# A nanobody against a helical face of a Moraxella dehydratase

An exposed phenylalanine sits among methionines, alanines and a few charged residues on a helix of 4a-hydroxytetrahydrobiopterin dehydratase from Moraxella. This surface was the target for a series of nanobody (VHH) variants. Every structure and binding outcome described here was computed rather than measured.

Target sequence: MSSLTADQVALQLDTLPNWQQDGNSLIKTYQFADFATAMAFIMRVAFYAESLEHYPTWENYFNTVKVRIGDAKQGAVQSRDVQLAKRMESAAAGFTAQ

Starting nanobody: EVQLVESGGGLVQPGGSLRLSCAASGFISSILGVGWFRQAPGQEREFVALILTRFPLTDYSDSAKGRFTISRDNAKNTVYLQMNSLKPEDTGVYFCAALTLPLVPGPWPFKVYWGQGTQVTVSS

Structure prediction before any mutation:
């Protein structure tokens, strides 16, 4: 996996609902129906992150999961960052996320 | 630490069934959920199913929905994957994985322990 140009990141974000670029990181806030659903999402994502050996930074407050992918000091968004974001979207699709 | 031992793999004809078991030992109270993954030669591990230990929630990959059922027996600290209507594309090494909270906090709040894997082969 390799560094993406700004144009490549913009194209990828067009396919990722409510994901945004913040510096060289990707960010999204998920809201779920309740805490149990937010926890189920987190646990499914944890297995995907382990499979990729690439991990988000995140915060969970009740039904809300705030996500950041990519080291704040990295020089560009990486293709692994986009790959993890896509798997998070796949995991969220199984739940009543908004 | 958590240790996981898979069993129940084998050779089966298309349309057949197998039940995989994942027995957990060690610091089992730390386990938040158990998942099954599979890996065919030359492929990355792919998600099959998960079950949470403290919430009544299961989740399946698209390829597993309708054919596979994940369940648990808390008295035996064992999670099962019942696989029905098996297809040749289900062939691979099946791993269970336990998602746990770490004993020492770090930037990643979870730790995953993997079993050794059990081979499932579906061929006519």
């Amino acid at each position: 996996m390799s560094s993406l140009t700004a144009d490549q990141v913009a194209l990828q974000l067009d396919t990722l609902p409510n994901w945004q670029q913040d510096g060289n990181s990707l960010i999204k806030t998920y809201q779920f129906a309740d805490f149990a659903t937010a926890m189920a999402f987190i646990m499914r994502v944890a297995f995907y992150a382990e499979s990729l050996e690439h991990y988000p930074t995140w915060e969970n407050y009740f039904n809300t999961v705030k996500v950041r992918i990519g080291d704040a000091k990295q020089g560009a968004v990486q293709s692994r960052d986009v790959q993890l974001a896509k798997r998070m979207e796949s995991a969220a699709a199984g739940f009543t996320a908004q | 630490e958590v240790q996981l031992v898979e069993s129940g793999g084998g050779l089966v004809q298309p349309g057949g069934s197998l039940r995989l078991s994942c027995a957990a030992s060690g610091f089992i109270s730390s386990i938040l959920g158990v998942g099954w993954f599979r890996q065919a030669p030359g492929q990355e591990r792919e998600f099959v199913a998960l079950i949470l230990t403290r919430f009544p929630l299961t989740d399946y990959s698209d390829s597993a929905k309708g054919r596979f059922t994940i369940s648990r027996d808390n008295a035996k600290n064992t999670v099962y994957l019942q696989m029905n209507s098996l297809k040749p594309e289900d062939t691979g090494v099946y791993f269970c994985a336990a998602l746990t909270l770490p004993l020492v906090p770090g930037p990643w709040p979870f730790k995953v322990y993997w079993g050794q894997g059990t081979q499932v082969t579906v061929s006519s």

Residues are numbered sequentially along each chain, without an antibody numbering scheme. Each step made substitutions in the template, meaning the best nanobody so far, which was replaced only when a variant ranked higher.

In the starting model, that phenylalanine, target Phe47, lay against binder Phe37, Ala97 and Leu99. CDR1 reached target Met43, CDR2 covered the helix from Ala36 to Arg44, and CDR3 extended toward target Tyr55 and Trp58.

## The three loops around the helix

Once V34I+P109G was introduced, the predicted interaction with the target was essentially preserved. In CDR1, Val34 had grazed target Phe47, and the larger isoleucine grazed Met43 instead. Neither proline nor glycine at CDR3 position 109 kept a consistent contact. Both positions seemed peripheral, and the accompanying loss of contact between binder Leu57 and target Ala40 carried no evident cost.

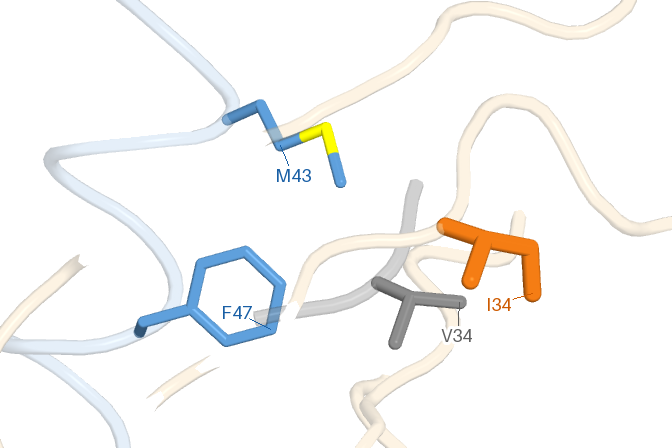
V34I beside target Met43 and Phe47, with the old side chain gray, the new one orange and target residues blue. Dashes in these pictures mark polar contacts in a single prediction; only those that persist from model to model count as bonds in the text.

Carrying L50T+L99D, the binder was predicted to be impaired relative to the template, and it could not be placed reliably on the target. Binder Leu50 had rested against target Arg44, and Leu99 against Met43, Ala46 and Phe47. Burying aspartate in that nonpolar patch would strip water from a charge without supplying a partner. This was a likely cause, although the shorter, polar threonine may have contributed.

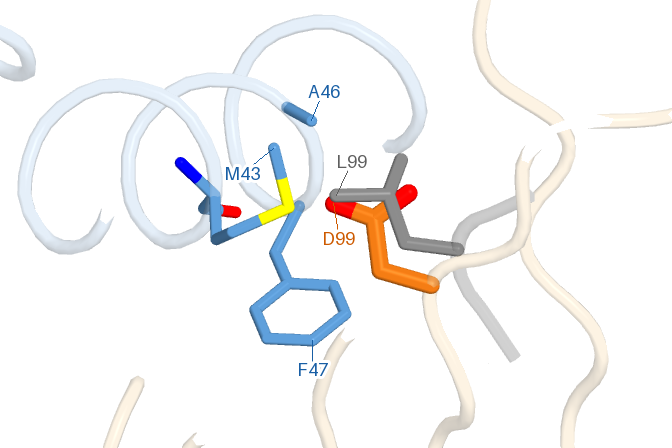
L99D with target Met43, Ala46 and Phe47.

When F55I+W108S was assessed, the variant was predicted to bind about as strongly as the template. In CDR2, isoleucine gave up the contacts of Phe55 with target Ala36 and Met39. In CDR3, Trp108 had spread across target Ala46, Ala49, Tyr55, Pro56 and Trp58, whereas serine kept Tyr55 and formed a hydrogen bond to Glu50. That bond may have compensated, or the lost packing may have mattered less than its extent suggested.

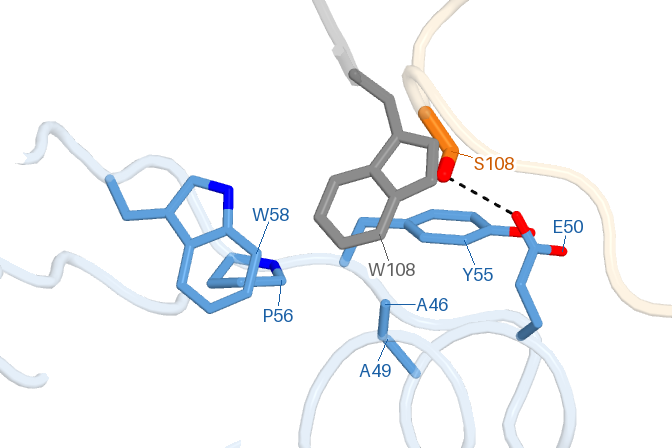
W108S with target Ala46, Ala49, Glu50, Tyr55, Pro56 and Trp58.

Versus the template, F110I+V112R was predicted to bind worse, with no dependable binding geometry. Binder Phe110 had covered target Ile42 and Ala46, while Val112 had leaned on target Glu50. Arginine near a glutamate looks attractive, but exposed salt bridges often yield little, and isoleucine lacks the reach of a phenyl ring. Either substitution could have been responsible.

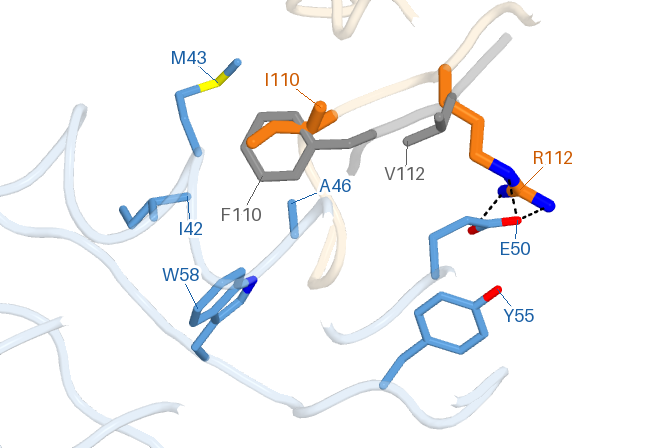
F110I+V112R with target residues including Ile42, Ala46 and Glu50.

Modelled binding by the W108N variant resembled that of the template. Of the broad patch under the tryptophan, asparagine touched only target Tyr55. Because it made no hydrogen bond to target Glu50, this step suggested that the large ring was dispensable in the starting design even without such compensation.

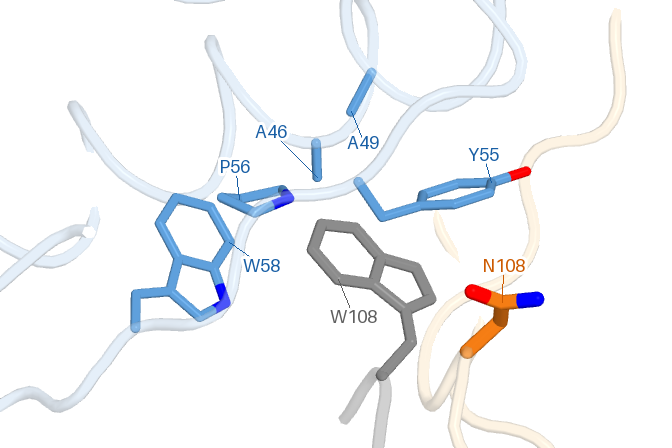
W108N with target Ala46, Ala49, Tyr55, Pro56 and Trp58.

The next step was L57F, which neither raised nor lowered predicted affinity appreciably. In CDR2, Leu57 had touched target Ala40 and Phe95, while phenylalanine lay along Ala36, Thr37 and Ala40. Other contacts shifted too: binder Leu50 gained target Met43, Leu52 traded Met43 for Met39, and Leu99 lost Ala46. The extra bulk apparently redistributed packing without improving it, and the starting design remained the template.

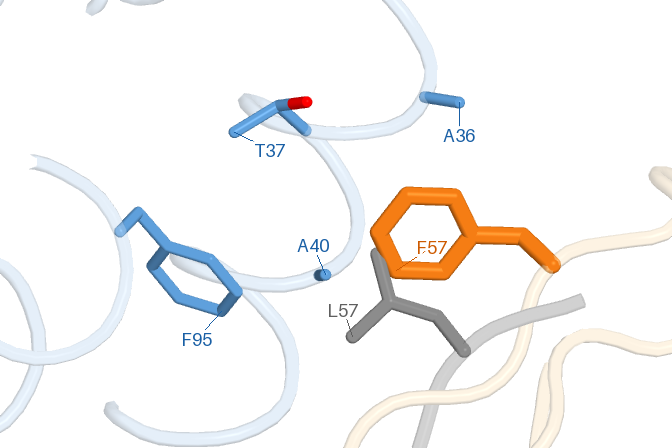
L57F with target Ala36, Thr37, Ala40 and Phe95.

## Target Met43, Phe47 and their surroundings

Once G33A was made, the predicted interaction was strengthened, and this variant became the template. Gly33 in CDR1 had only brushed target Phe47, but the alanine methyl group settled against both Met43 and Phe47. It probably filled a small nonpolar gap, and it may also have steadied the loop, since alanine allows fewer backbone conformations than glycine.

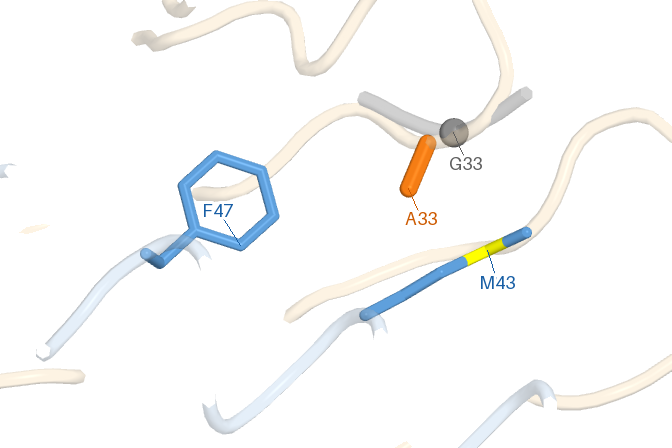
G33A with target Met43 and Phe47.

With F55P+W108N, the binder was impaired in predicted binding. Proline barely reached target Ala36, where Phe55 had packed. Asparagine again kept only target Tyr55, giving up the tryptophan's wider packing and the hydrogen bond it made to Glu50 in this template. Binder Ala33 also lost target Met43. The earlier tolerance of W108N cast suspicion on proline, which can distort a loop, although the tryptophan may have mattered more in this background.

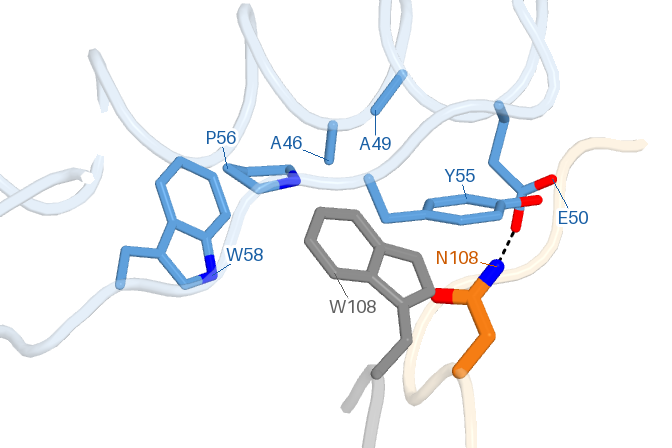
W108N with target Ala46, Ala49, Glu50, Tyr55, Pro56 and Trp58.

On assessment, L32N+D59G+A98R was expected to bind less strongly than the template, and its position on the target was uncertain. Binder Leu32 had touched target Met43, Asp59 had formed a salt bridge with Arg44 while contacting Phe95, and Ala98 had skimmed Phe47. The step made a nonpolar contact residue polar, removed a charge partner and introduced a bulky cation, so the causes could not be separated.

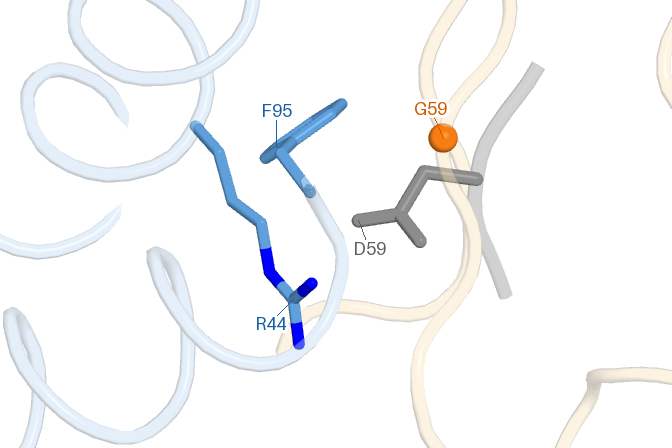
D59G with target Arg44 and Phe95.

Computed binding by the L99Y variant trailed that of the template, and no reliable complex emerged. Leucine at this CDR3 position had fitted among target Met43, Ala46 and Phe47. Tyrosine was probably too large and rigid, or its hydroxyl too polar, for that space. Together with the aspartate variant, this suggested a need for a moderately sized nonpolar side chain.

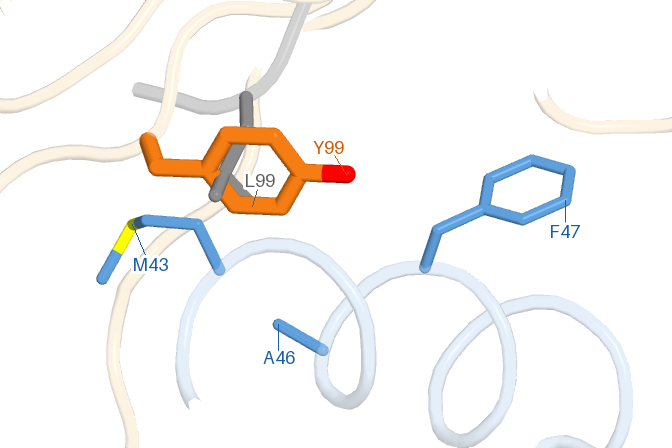
L99Y with target Met43, Ala46 and Phe47.

Against the template, V34I+L52F+W108N was predicted to bind worse and found no well-defined placement. Both V34I, at the fringe of target Phe47, and W108N, which removed the ring beside target Tyr55, had been tolerated in the starting background. The untried substitution replaced Leu52, which had nestled against target Ala40 and Met43. Crowding by a ring there was plausible, but this step did not isolate it.

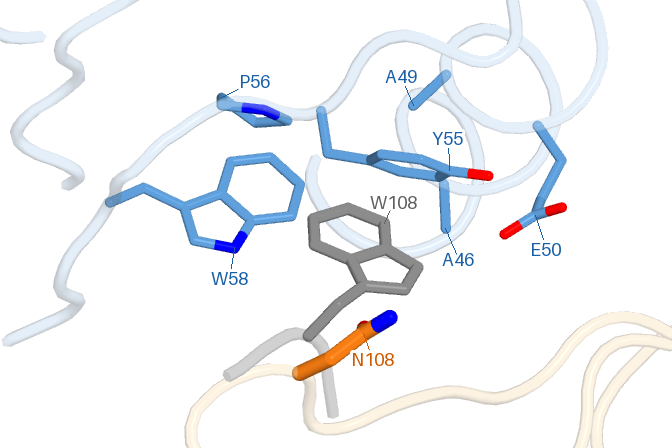
W108N with target residues including Glu50, Tyr55 and Trp58.

Next came G35E+L57G+W108Y, which lowered predicted affinity and left the complex unresolved. Glutamate put a charge where binder Gly35 had lain close to target Phe47, and glycine removed the Leu57 side chain that met target Ala40. Tyrosine kept position 108 aromatic. Since more drastic changes there had been tolerated earlier, the other substitutions seemed the likelier causes.

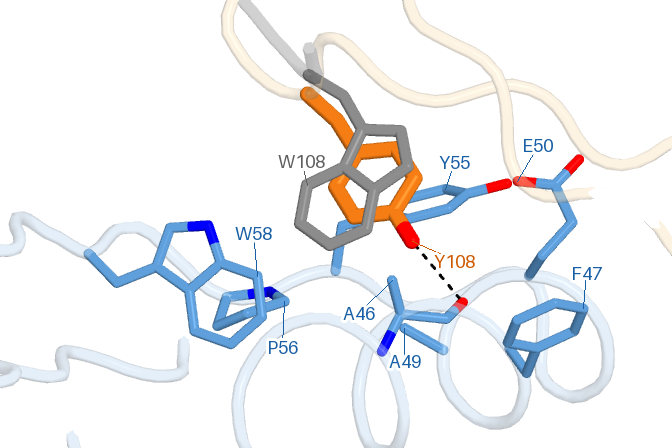
W108Y with target residues including Phe47, Glu50, Tyr55 and Trp58.

## CDR2 and the flanking aromatic residues

Once L32F+L50M+L57V was introduced, the modelled interaction was strengthened, and all three substitutions joined G33A in the template. Binder Leu50 had contacted only target Arg44, whereas the longer, flexible methionine reached Ala40, Met43, Arg44 and Phe47. Binder Val57 kept target Ala40 and added Ala36, while Phe32 retained the contact with Met43. The methionine's fit along the helix offered an appealing explanation, but the gain belonged to the combination.

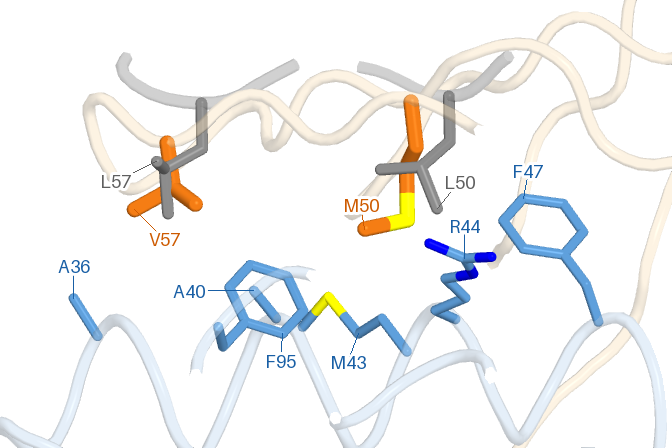
L50M+L57V with target Ala36, Ala40, Met43, Arg44, Phe47 and Phe95.

Carrying G35Y+A98V+F110L, the binder was predicted to be severely impaired and had no trustworthy placement. Binder Gly35 and Ala98 had both lain at the edge of target Phe47, so enlarging them may have crowded the interface or disturbed the nanobody's own packing. Leucine also replaced the ring that had covered target Ile42 and Ala46. A residue with little target contact does not necessarily have room to grow.

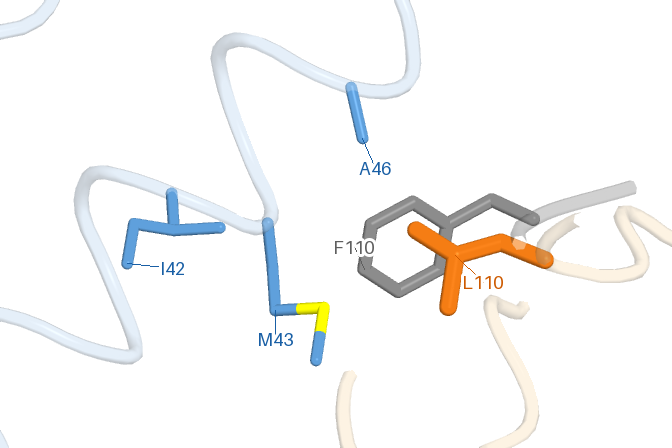
F110L with target Ile42, Met43 and Ala46.

When M50L+F55R+W108S was evaluated, it was predicted to bind far less strongly than the template, without a convincing bound arrangement. It removed the methionine spanning the helix, put a charge where binder Phe55 had met target Phe35, Ala36 and Met39, and took away the tryptophan's broad packing. Leu50 and Ser108 had been compatible in an earlier variant, so the arginine or the accumulated losses may have been decisive.

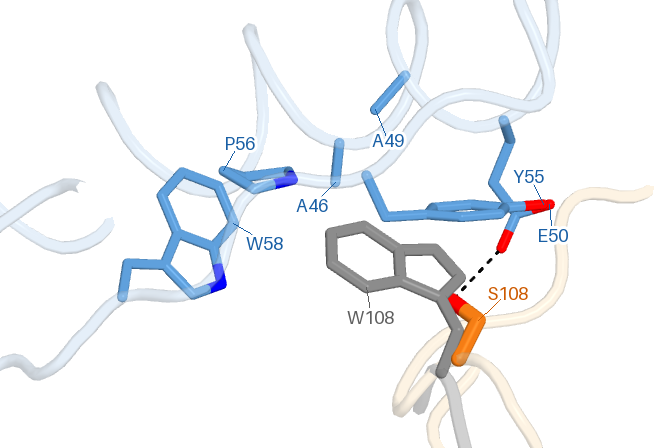
W108S with target Ala46, Ala49, Glu50, Tyr55, Pro56 and Trp58.

Predicted binding by the L52Y variant fell far behind that of the template, and the complex could not be modelled with confidence. Binder Leu52 had sat against target Ala40 and Met43. A side chain facing alanine lies close to the helix backbone, probably leaving little room for a ring. This single substitution supported the earlier suspicion about L52F.

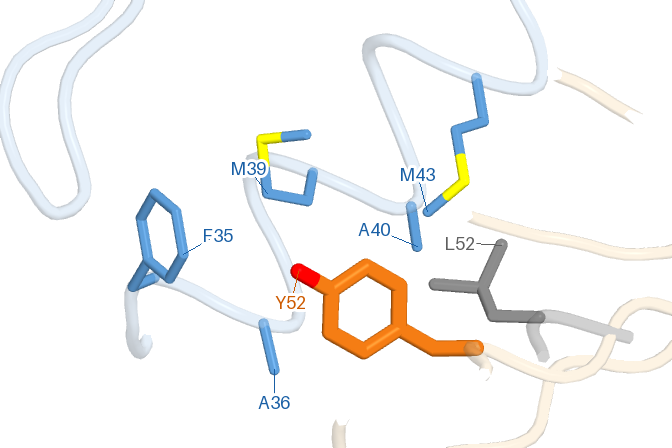
L52Y with target Phe35, Ala36, Met39, Ala40 and Met43.

## The middle of the helix, around target Ile42 and Met43

Versus the template, F32M+L99M was predicted to bind better, and both substitutions were carried forward. Binder Met32 still touched target Met43, and Met99 still touched Met43, Ala46 and Phe47. Elsewhere, binder Phe110 gained target Met43, Phe55 lost Met39, and Asp59 lost its packing against Arg44 while keeping the salt bridge. These contacts did not clearly explain the gain, although flexible methionines may have fitted the same surface more comfortably.

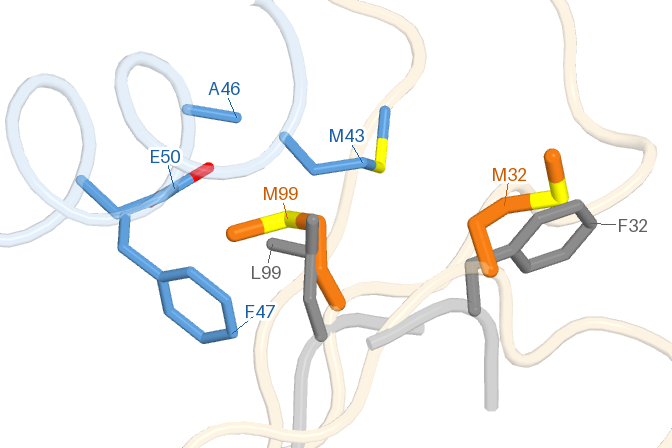
F32M+L99M with target Met43, Ala46, Phe47 and Glu50.

The following step, F110Y, left predicted affinity about level and was not retained. Tyrosine preserved the phenylalanine's contacts with target Ile42 and Met43, and added packing and a hydrogen bond with Trp58. The new bond may only have repaid the cost of removing water from the hydroxyl.

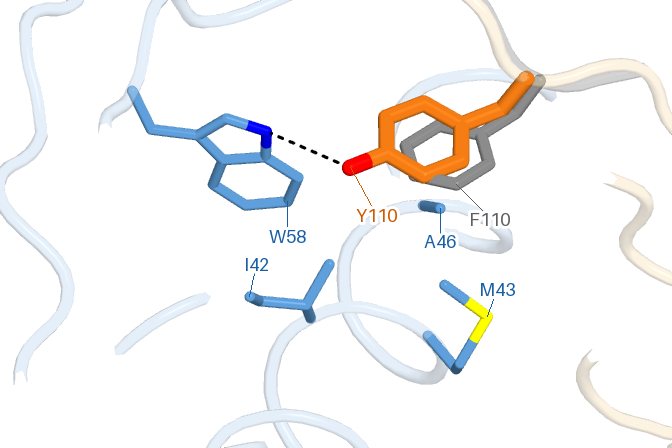
F110Y with target Ile42, Met43, Ala46 and Trp58.

Once M50Y+F110K was made, the predicted interaction was severely undermined, and no credible complex was obtained. A rigid ring replaced the methionine that had followed target Ala40, Met43, Arg44 and Phe47, while a charged lysine replaced the ring against Ile42 and Met43. Crowding, charge burial or both could have accounted for the loss.

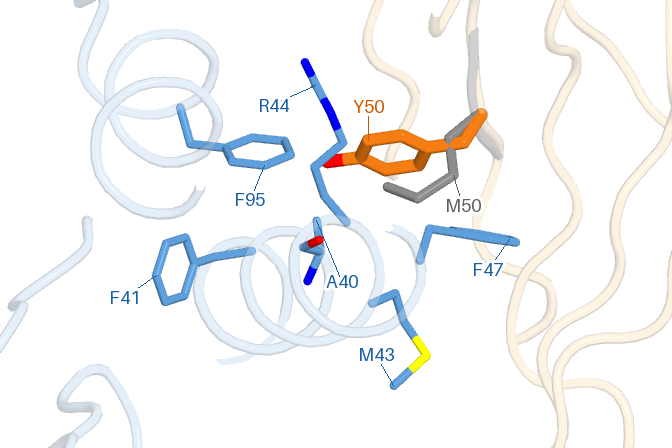
M50Y, laid onto the earlier design's pose, with target Ala40, Phe41, Met43, Arg44, Phe47 and Phe95.

## The whole interface

The best design carried L32M+G33A+L50M+L57V+L99M relative to the start. It ranked far above the starting nanobody in predicted binding, and its interface was modelled with moderate confidence.

Final nanobody: EVQLVESGGGLVQPGGSLRLSCAASGFISSIMAVGWFRQAPGQEREFVAMILTRFPVTDYSDSAKGRFTISRDNAKNTVYLQMNSLKPEDTGVYFCAAMTLPLVPGPWPFKVYWGQGTQVTVSS

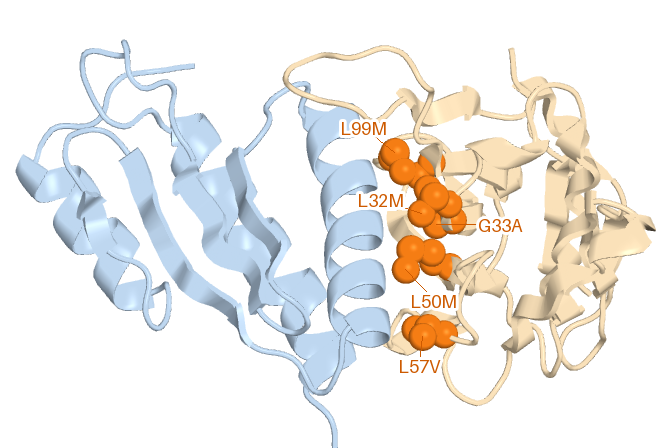
The final complex, with the target pale blue, the binder pale orange and side chains that differ from the start shown as orange spheres.

The predictions favor close nonpolar packing around target Met43 and Phe47. On the binder, that means alanine at 33, the only individually isolated gain, leucine at 52, and flexible methionines at 32, 50 and 99, which were favored in combinations. Around this core, the preferred design has Val57 against target Ala36 and Ala40, Asp59 paired with target Arg44, and an aromatic ring at 110, where phenylalanine and tyrosine serve about equally. Binder Phe55 and Trp108 cover the flanks and seem worth keeping, although both were replaceable in the starting design.

The predictions disfavor tyrosine at binder positions 52 and 99. With less certainty, because the substitutions came in groups, they also argue against phenylalanine at 52, a ring at 50, larger residues at 35 and 98, and charges at 55, 99 or 110, where the binder faces nonpolar parts of the target.